# Fitting a helical minibinder to a Smittium F5/8 type C domain

A phenylalanine set among surface loops is the landmark of this site on the target, an F5/8 type C domain-containing protein from Smittium. Around it lies a mix of nonpolar, polar and charged side chains, which a 78-residue minibinder meets with two helices.

Target sequence: MKNLNLEIKSIKVSSVLNRNTREYGKKHLIDGNLETCWNSDQGSPQHIIIDFNDPLCINKIEFTFQGGFVGKTAEIYAFENENPLLLETVHPLDSNALQAFPLKNQKSFLRYKINFPASTDFYGRITLYSLSLLGPE

Starting binder sequence: QSERRRELKRQLKRNKHKIEIYEADVEKLKEEIEGLSDDDDESGEELRAMFEMLEAIRAYLKRERRVLRKLREALREQ

Backbone model:
Amino acid sequence: MKNLNLEIKSIKVSSVLNRNTREYGKKHLIDGNLETCWNSDQGSPQHIIIDFNDPLCINKIEFTFQGGFVGKTAEIYAFENENPLLLETVHPLDSNALQAFPLKNQKSFLRYKINFPASTDFYGRITLYSLSLLGPE
Amino acid sequence: QSERRRELKRQLKRNKHKIEIYEADVEKLKEEIEGLSDDDDESGEELRAMFEMLEAIRAYLKRERRVLRKLREALREQ
Repeated sequence: MKNLNLEIKSIKVSSVLNRNTREYGKKHLIDGNLETCWNSDQGSPQHIIIDFNDPLCINKIEFTFQGGFVGKTAEIYAFENENPLLLETVHPLDSNALQAFPLKNQKSFLRYKINFPASTDFYGRITLYSLSLLGPE
Repeated sequence: QSERRRELKRQLKRNKHKIEIYEADVEKLKEEIEGLSDDDDESGEELRAMFEMLEAIRAYLKRERRVLRKLREALREQ
């Protein structure tokens, strides 16, 4: 398994708690610091959009959430041009532990989206300390 | 032992972060409740829902503060 995080061209998130991008922004998802996080604002759904420099195959995703602020349903999309294709839906547990989800995907795409239609939080917020995108090789 | 100590420190910091977020929620919700109490005629069901949410968050915080104490105890034993 190869960690694809270094191949990310850009990452976007649906929202940031109190618009405080310095403390809770998207950069904390892949900065290797498990003490910093992306914290979404309230409401559902929330999402993460990932663009790679080249088409890459994600076949495993690892999340480290804050328990209480977990995306309890995660829909993994890829894009063929502008059209979303649902690859798989996974169900993270309400836990602080690293959770790994193998995907059946064998195709390479430039853009992926992780959609969270629901959270374990009272207000629909997501707190995510780390996101790892893994592929073959 | 040192890997376990580092993991406990991460768990402690994450638990403190959760508590801080929910503590801020409590304060914001208390302010919203005070605002609706001033306009009380049309606010009865909304006010009741806000009190119920406030109590739910407070109960959750009580449990999370117990977890924080246990994490601190575990770290001292390392």

At the start, the binder's first helix places K18, I21 and Y22 against that phenylalanine, target F69. The same helix reaches target L34 and E35 in one direction and target Y123 and R125 in the other. The second helix rests on target F122. All structures and changes in binding described here are computed predictions, not measurements.

## A56→W

Q: Binder A56 lies in the second helix. How does a variant with tryptophan here compare with the starting design?

A: It ranks lower. Alanine only grazes target F122, and with tryptophan the binder has no reliably predicted placement. The large ring system may need more room than this spot offers, so the starting design stays.

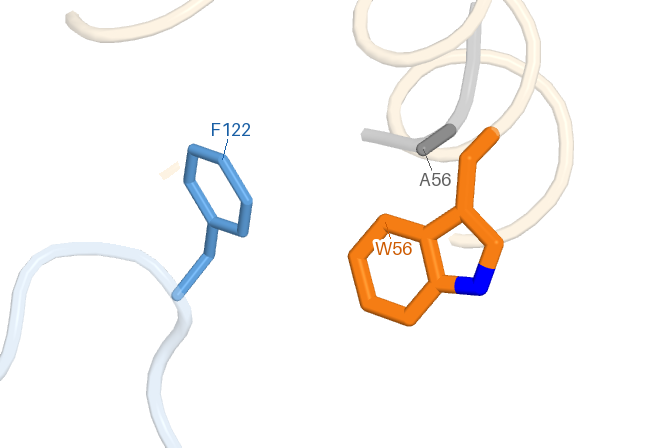
A56→W beside target F122, with the old side chain in gray, the new one in orange and target residues in blue. Dashes in these pictures mark polar contacts in a single prediction; the description keeps to bonds found in a majority of the models.

## L29→F

Q: What happens when binder L29, in the first helix, becomes phenylalanine?

A: The variant ranks far lower, and leucine stays. Leucine makes only glancing contact with target Y123, while phenylalanine leaves the modelled complex uncertain. A rigid ring may fit poorly here, though there is no dependable structure to confirm it.

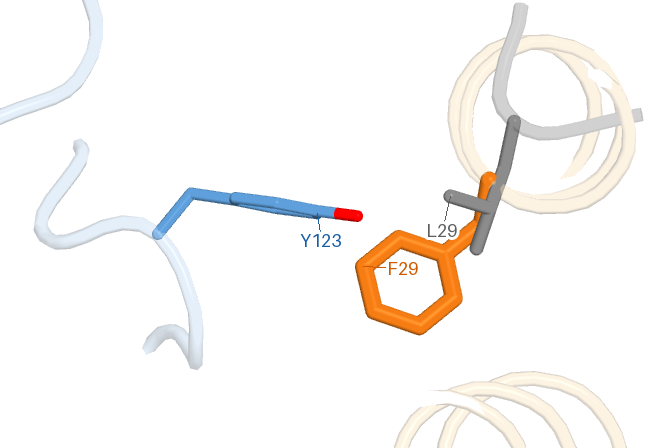
L29→F, shown with target Y123.

## R14→Q

Q: Glutamine replaces binder R14 in the first helix, removing a positive charge. How does this variant fare?

A: It ranks higher and becomes the best design so far. Arginine lies against target Y129. Glutamine keeps that contact and adds hydrogen bonds to target N96 and the backbone of target L34. Its amide can both donate and accept hydrogen bonds, which probably suits these neighbors.

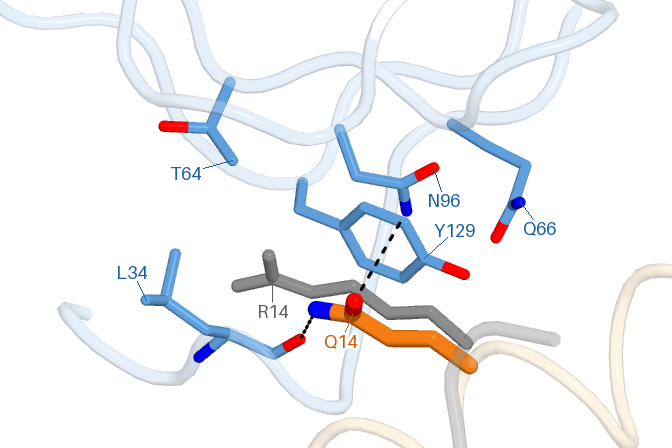
R14→Q among target L34, T64, Q66, N96 and Y129.

## E52→D

Q: With Q14 carried forward, what comes of shortening binder E52 to aspartate in the second helix?

A: The ranking is about the same, and E52 stays. Neither acidic side chain touches the target consistently. Elsewhere, binder D25 comes close to the similarly charged target D121, with no evident net cost.

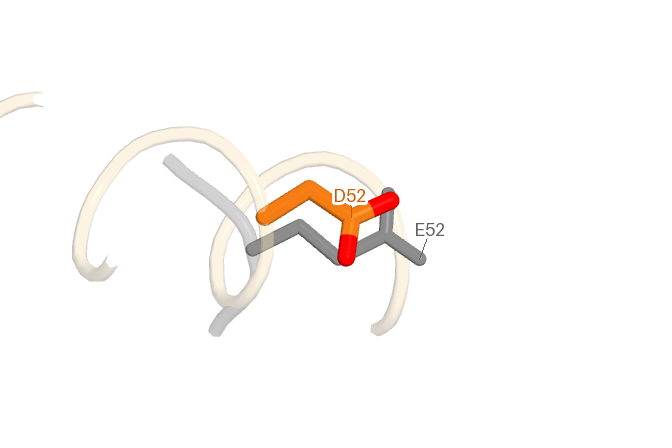
E52→D, with no target residue near enough to draw.

## Q14→N

Q: Asparagine offers the same amide on a shorter side chain. How does it do in place of binder Q14?

A: This variant ranks lower, so glutamine remains. Asparagine rests against target N96 and makes a backbone hydrogen bond with target Q66, but loses glutamine's hydrogen bonds to target L34 and N96 and its contact with target Y129. The amide's reach appears to matter.

Binder R10, K13 and H17 also lose their packing against target L34, E35 and Y24, respectively. Some starting contacts absent from the best design so far return: binder Y22 hydrogen-bonds to target D121, and binder Y22 and Y60 meet target F122. They apparently do not compensate.

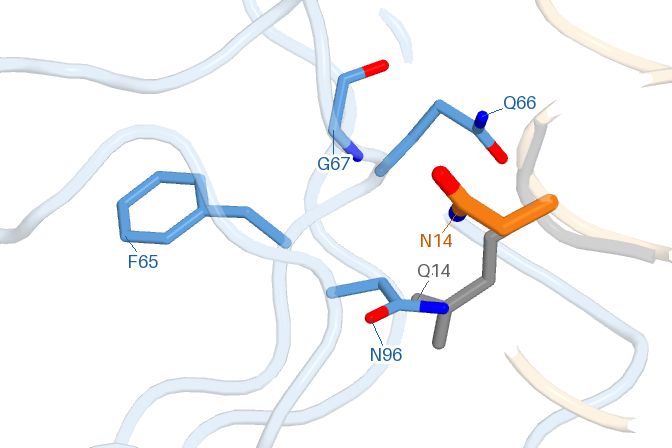
Q14→N near target F65, Q66, G67 and N96, with the old binder overlaid on the new pose.

## R48→Q

Q: What is the effect of changing binder R48, in the second helix, to glutamine?

A: The ranking hardly moves, and the substitution is not kept. Neither residue has a lasting partner on the target, which probably explains why removing this charge matters so little.

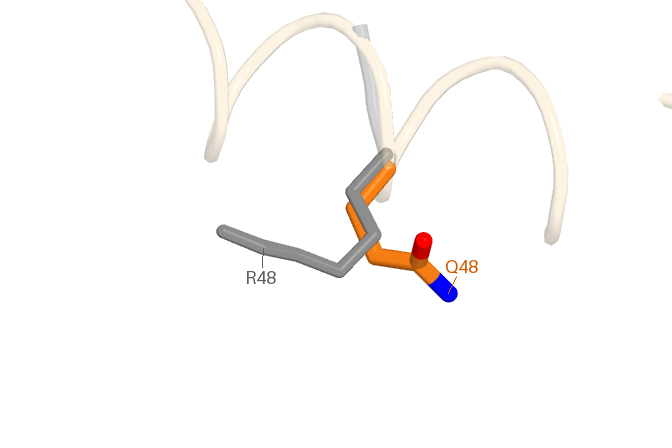
R48→Q, with no target residue within drawing range.

## Y22→F

Q: Phenylalanine at binder position 22, in the first helix, keeps tyrosine's ring and drops its hydroxyl. Where does this variant rank?

A: Far lower, so Y22 is retained. In the best design so far, tyrosine sits against target F69; with phenylalanine, the prediction cannot place the binder with confidence. Tyrosine hydrogen-bonds to target D121 and the backbone of target G68 in the starting design, hinting at a role for its hydroxyl. Those bonds are not steady in the best design so far, however, so its contacts do not explain the drop.

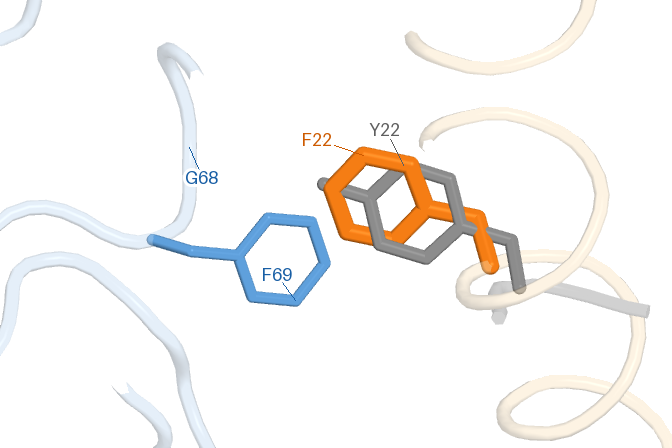
Y22→F next to target G68 and F69.

## K13→R

Q: How does the design respond when binder K13, in the first helix, becomes arginine?

A: It ranks lower, and lysine stays. Lysine lies along target E35, and arginine keeps that contact while adding a salt bridge. Binder D25 also approaches target D121, but this pairing of like charges accompanies E52→D without a drop, making it a weak explanation. An added salt bridge does not guarantee better predicted binding.

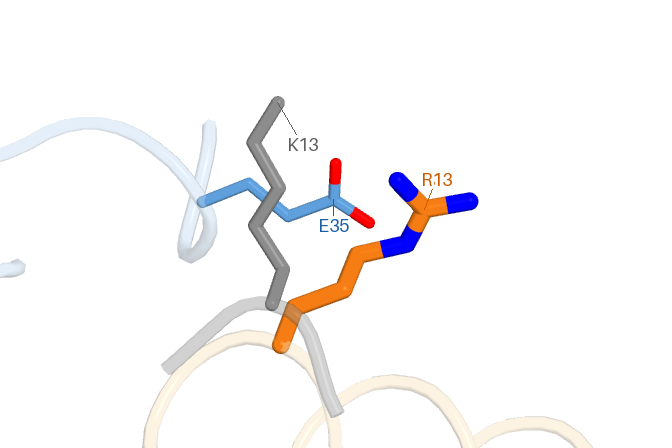
K13→R alongside target E35.

## Q14→F

Q: What does an aromatic side chain, phenylalanine, do in place of binder Q14?

A: The variant ranks lower and is set aside. The ring presses against target N96 and Y129, and a backbone hydrogen bond forms with target Q66, but glutamine's hydrogen bonds to target L34 and N96 disappear.

The binder also shifts. Its K13 loses packing with target E35, and its H17 with target Y24 and C37. As with asparagine, binder Y22 bonds to target D121 and joins binder Y60 on target F122. Taken together, the variants suggest that position 14 needs both glutamine's amide and its length.

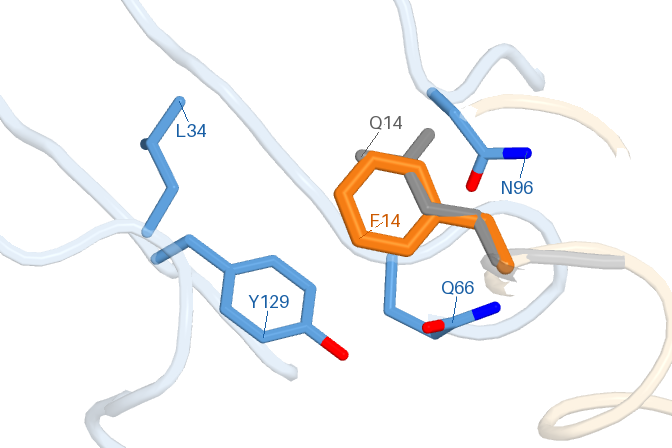
Q14→F with target L34, Q66, N96 and Y129, the old binder superimposed on the new pose.

## I21→L

Q: Binder I21, in the first helix, is exchanged for its isomer leucine. What is the result?

A: Leucine ranks higher and joins Q14 in the best design so far. Both side chains nestle against target F69, while elsewhere binder H17 loses contact with target C37. These contacts do not account for the gain. Moving the branch point away from the backbone may improve the fit, and leucine generally favors helices more than isoleucine does.

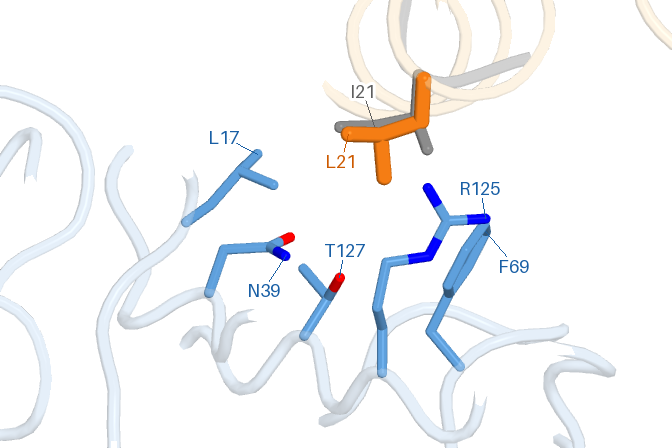
I21→L surrounded by target L17, N39, F69, R125 and T127.

## K13→R with L21 in place

Q: Now that the binder carries L21, how does arginine at its position 13 compare with lysine?

A: It ranks lower again, and K13 remains. This time both residues lie against target E35 and form a salt bridge with it, so the contacts leave the difference unexplained. Arginine's broader charged tip may simply fit less well.

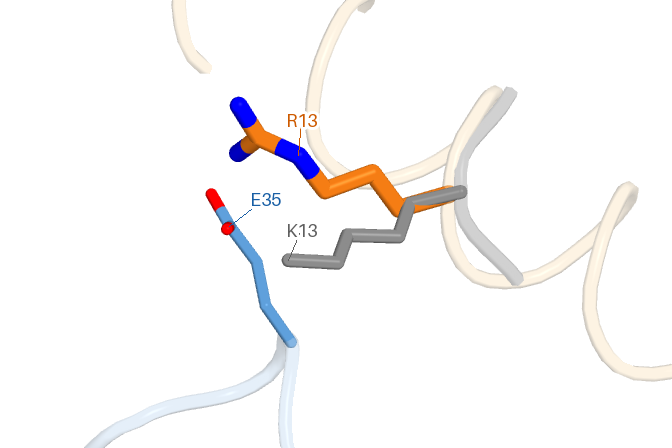
K13→R, drawn with target E35.

## R10→I

Q: How does a variant fare with isoleucine in place of binder R10, in the first helix?

A: It ranks higher, so I10 is carried forward with Q14 and L21. Old and new side chains both touch target L34. Leucine's side chain offers nothing to pair with a charge, so a compact hydrocarbon is plausibly a better neighbor than long, flexible arginine.

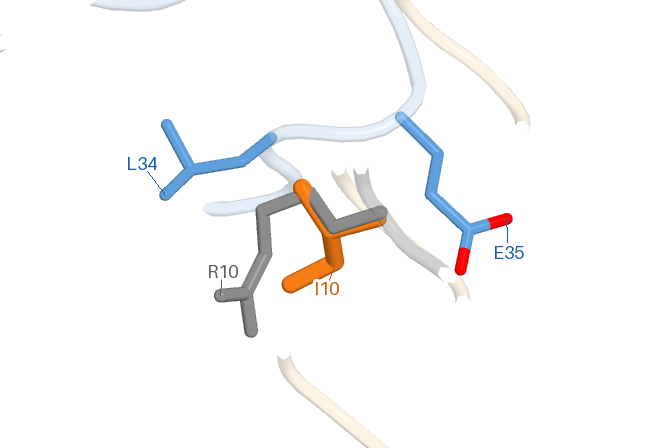
R10→I near target L34 and E35.

## K9→Q

Q: One position earlier in that helix, binder K9 becomes glutamine. What follows?

A: The two designs rank about level, and K9 stays. Neither lysine nor glutamine holds a contact with the target. Binder R6 gains a salt bridge to target E35, but this brings no clear predicted benefit.

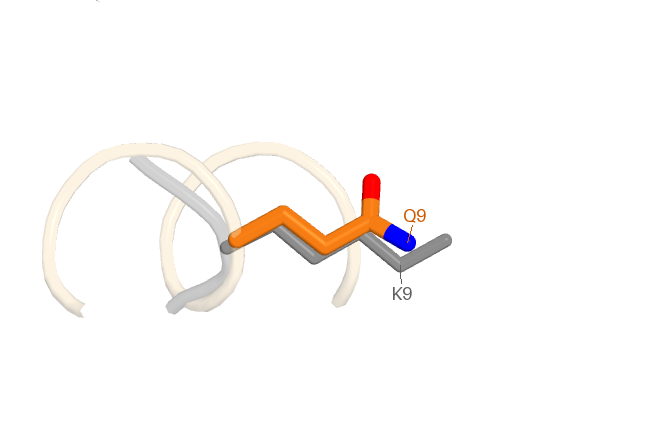
K9→Q, with no target residue close enough to appear.

## I57→T

Q: Threonine is smaller and more polar than binder I57, in the second helix. How does that substitution rank?

A: About the same, and it is not adopted. Although isoleucine rests on target F122 in the starting design, it now only brushes target Y123. Threonine makes no persistent contact, so there seems to be little to lose.

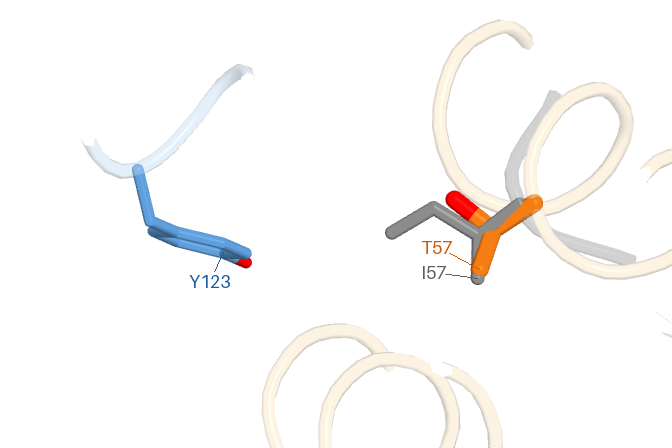
I57→T beside target Y123.

## Y60→F

Q: What happens when binder Y60, in the second helix, loses its hydroxyl to become phenylalanine?

A: The ranking is essentially unchanged, and tyrosine stays. Its starting contact with target F122 is absent in the best design so far, and phenylalanine finds no steady partner either. The same chemical change is very costly at binder position 22, which shows how much location matters.

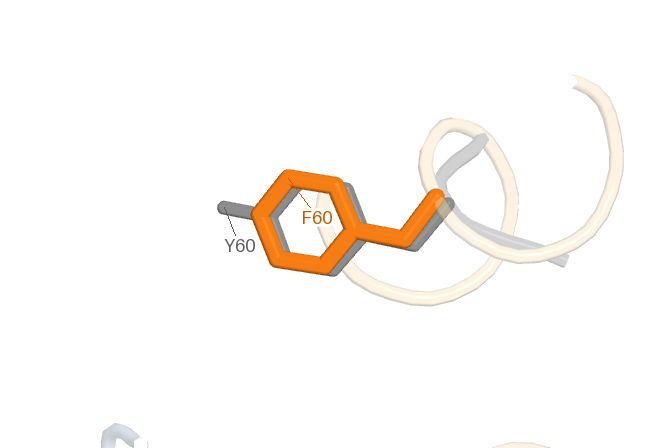
Y60→F, with no target residue near enough to show.

## G35→D

Q: Aspartate adds a charged side chain at binder G35, in the first helix. Where does that leave the design?

A: It ranks roughly where it was, so glycine is kept. Neither residue engages the target steadily, and the new charge is probably too remote to matter.

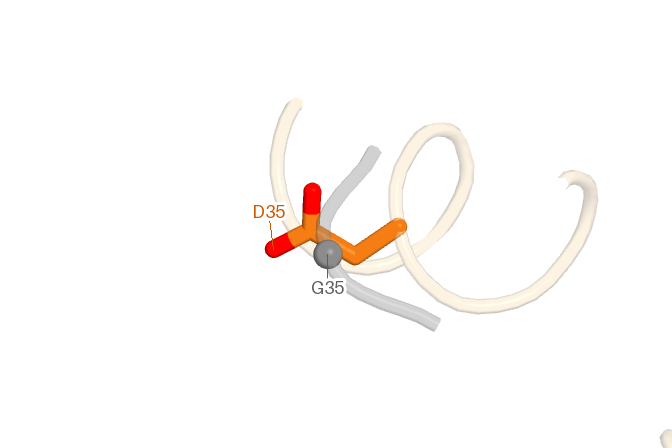
G35→D, with the target's residues too distant to draw.

## I10→Y

Q: How does tyrosine compare with isoleucine at binder position 10?

A: The variant ranks far lower, and I10 stays. Tyrosine keeps the contact with target L34 and also reaches target E35, but binder Q14 loses its hydrogen bond to target N96. The bulky ring may disturb the glutamine one helical turn away, outweighing any extra packing.

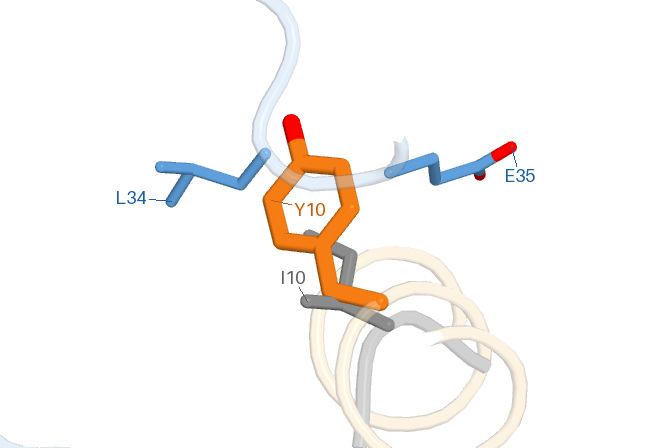
I10→Y together with target L34 and E35.

## The resulting design

The best design overall carries R10→I, R14→Q and I21→L. It ranks far higher than the start, and its interface is predicted with confidence.

Final binder sequence: QSERRRELKIQLKQNKHKIELYEADVEKLKEEIEGLSDDDDESGEELRAMFEMLEAIRAYLKRERRVLRKLREALREQ

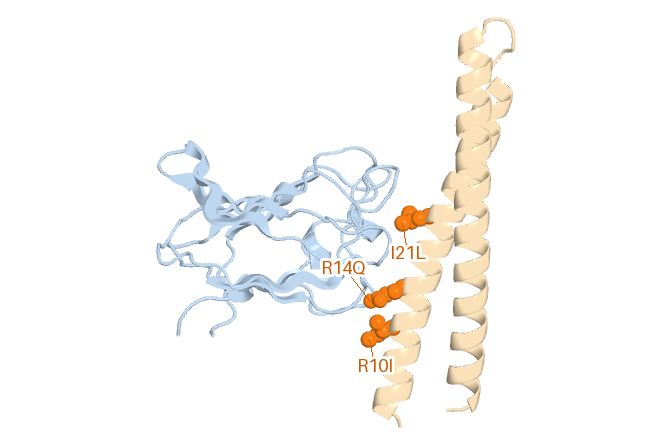
The whole final complex, with the target in pale blue, the binder in pale orange and side chains that differ from the start as orange spheres.

## What this target wants from a binder

The predictions favor an interface carried by the binder's first helix. Position 10 does best with a compact nonpolar side chain against target L34. At position 13, lysine is preferred to arginine beside target E35. Position 14 favors glutamine, which hydrogen-bonds to target N96 and the L34 backbone while resting on target Y129. Against target F69, the preferred binder residues are leucine at 21 and tyrosine at 22.

Other modelled contacts are untested by substitution. Binder H17 meets target Y24 and N39, and binder K18 meets target Q66, G67 and F69. Binder D25 lies against target Y123 and forms a salt bridge with target R125, despite the nearby negative charge of target D121. Binder K28 hydrogen-bonds to target Q42, and binder M53 links the second helix to target F122.

The substitutions tried at binder positions 9, 35, 48, 52, 57 and 60, which have little or no target contact, make little difference. The predictions argue against bulky aromatic rings at binder positions 10, 14, 29 and 56, against shortening binder Q14, and against removing the hydroxyl of binder Y22.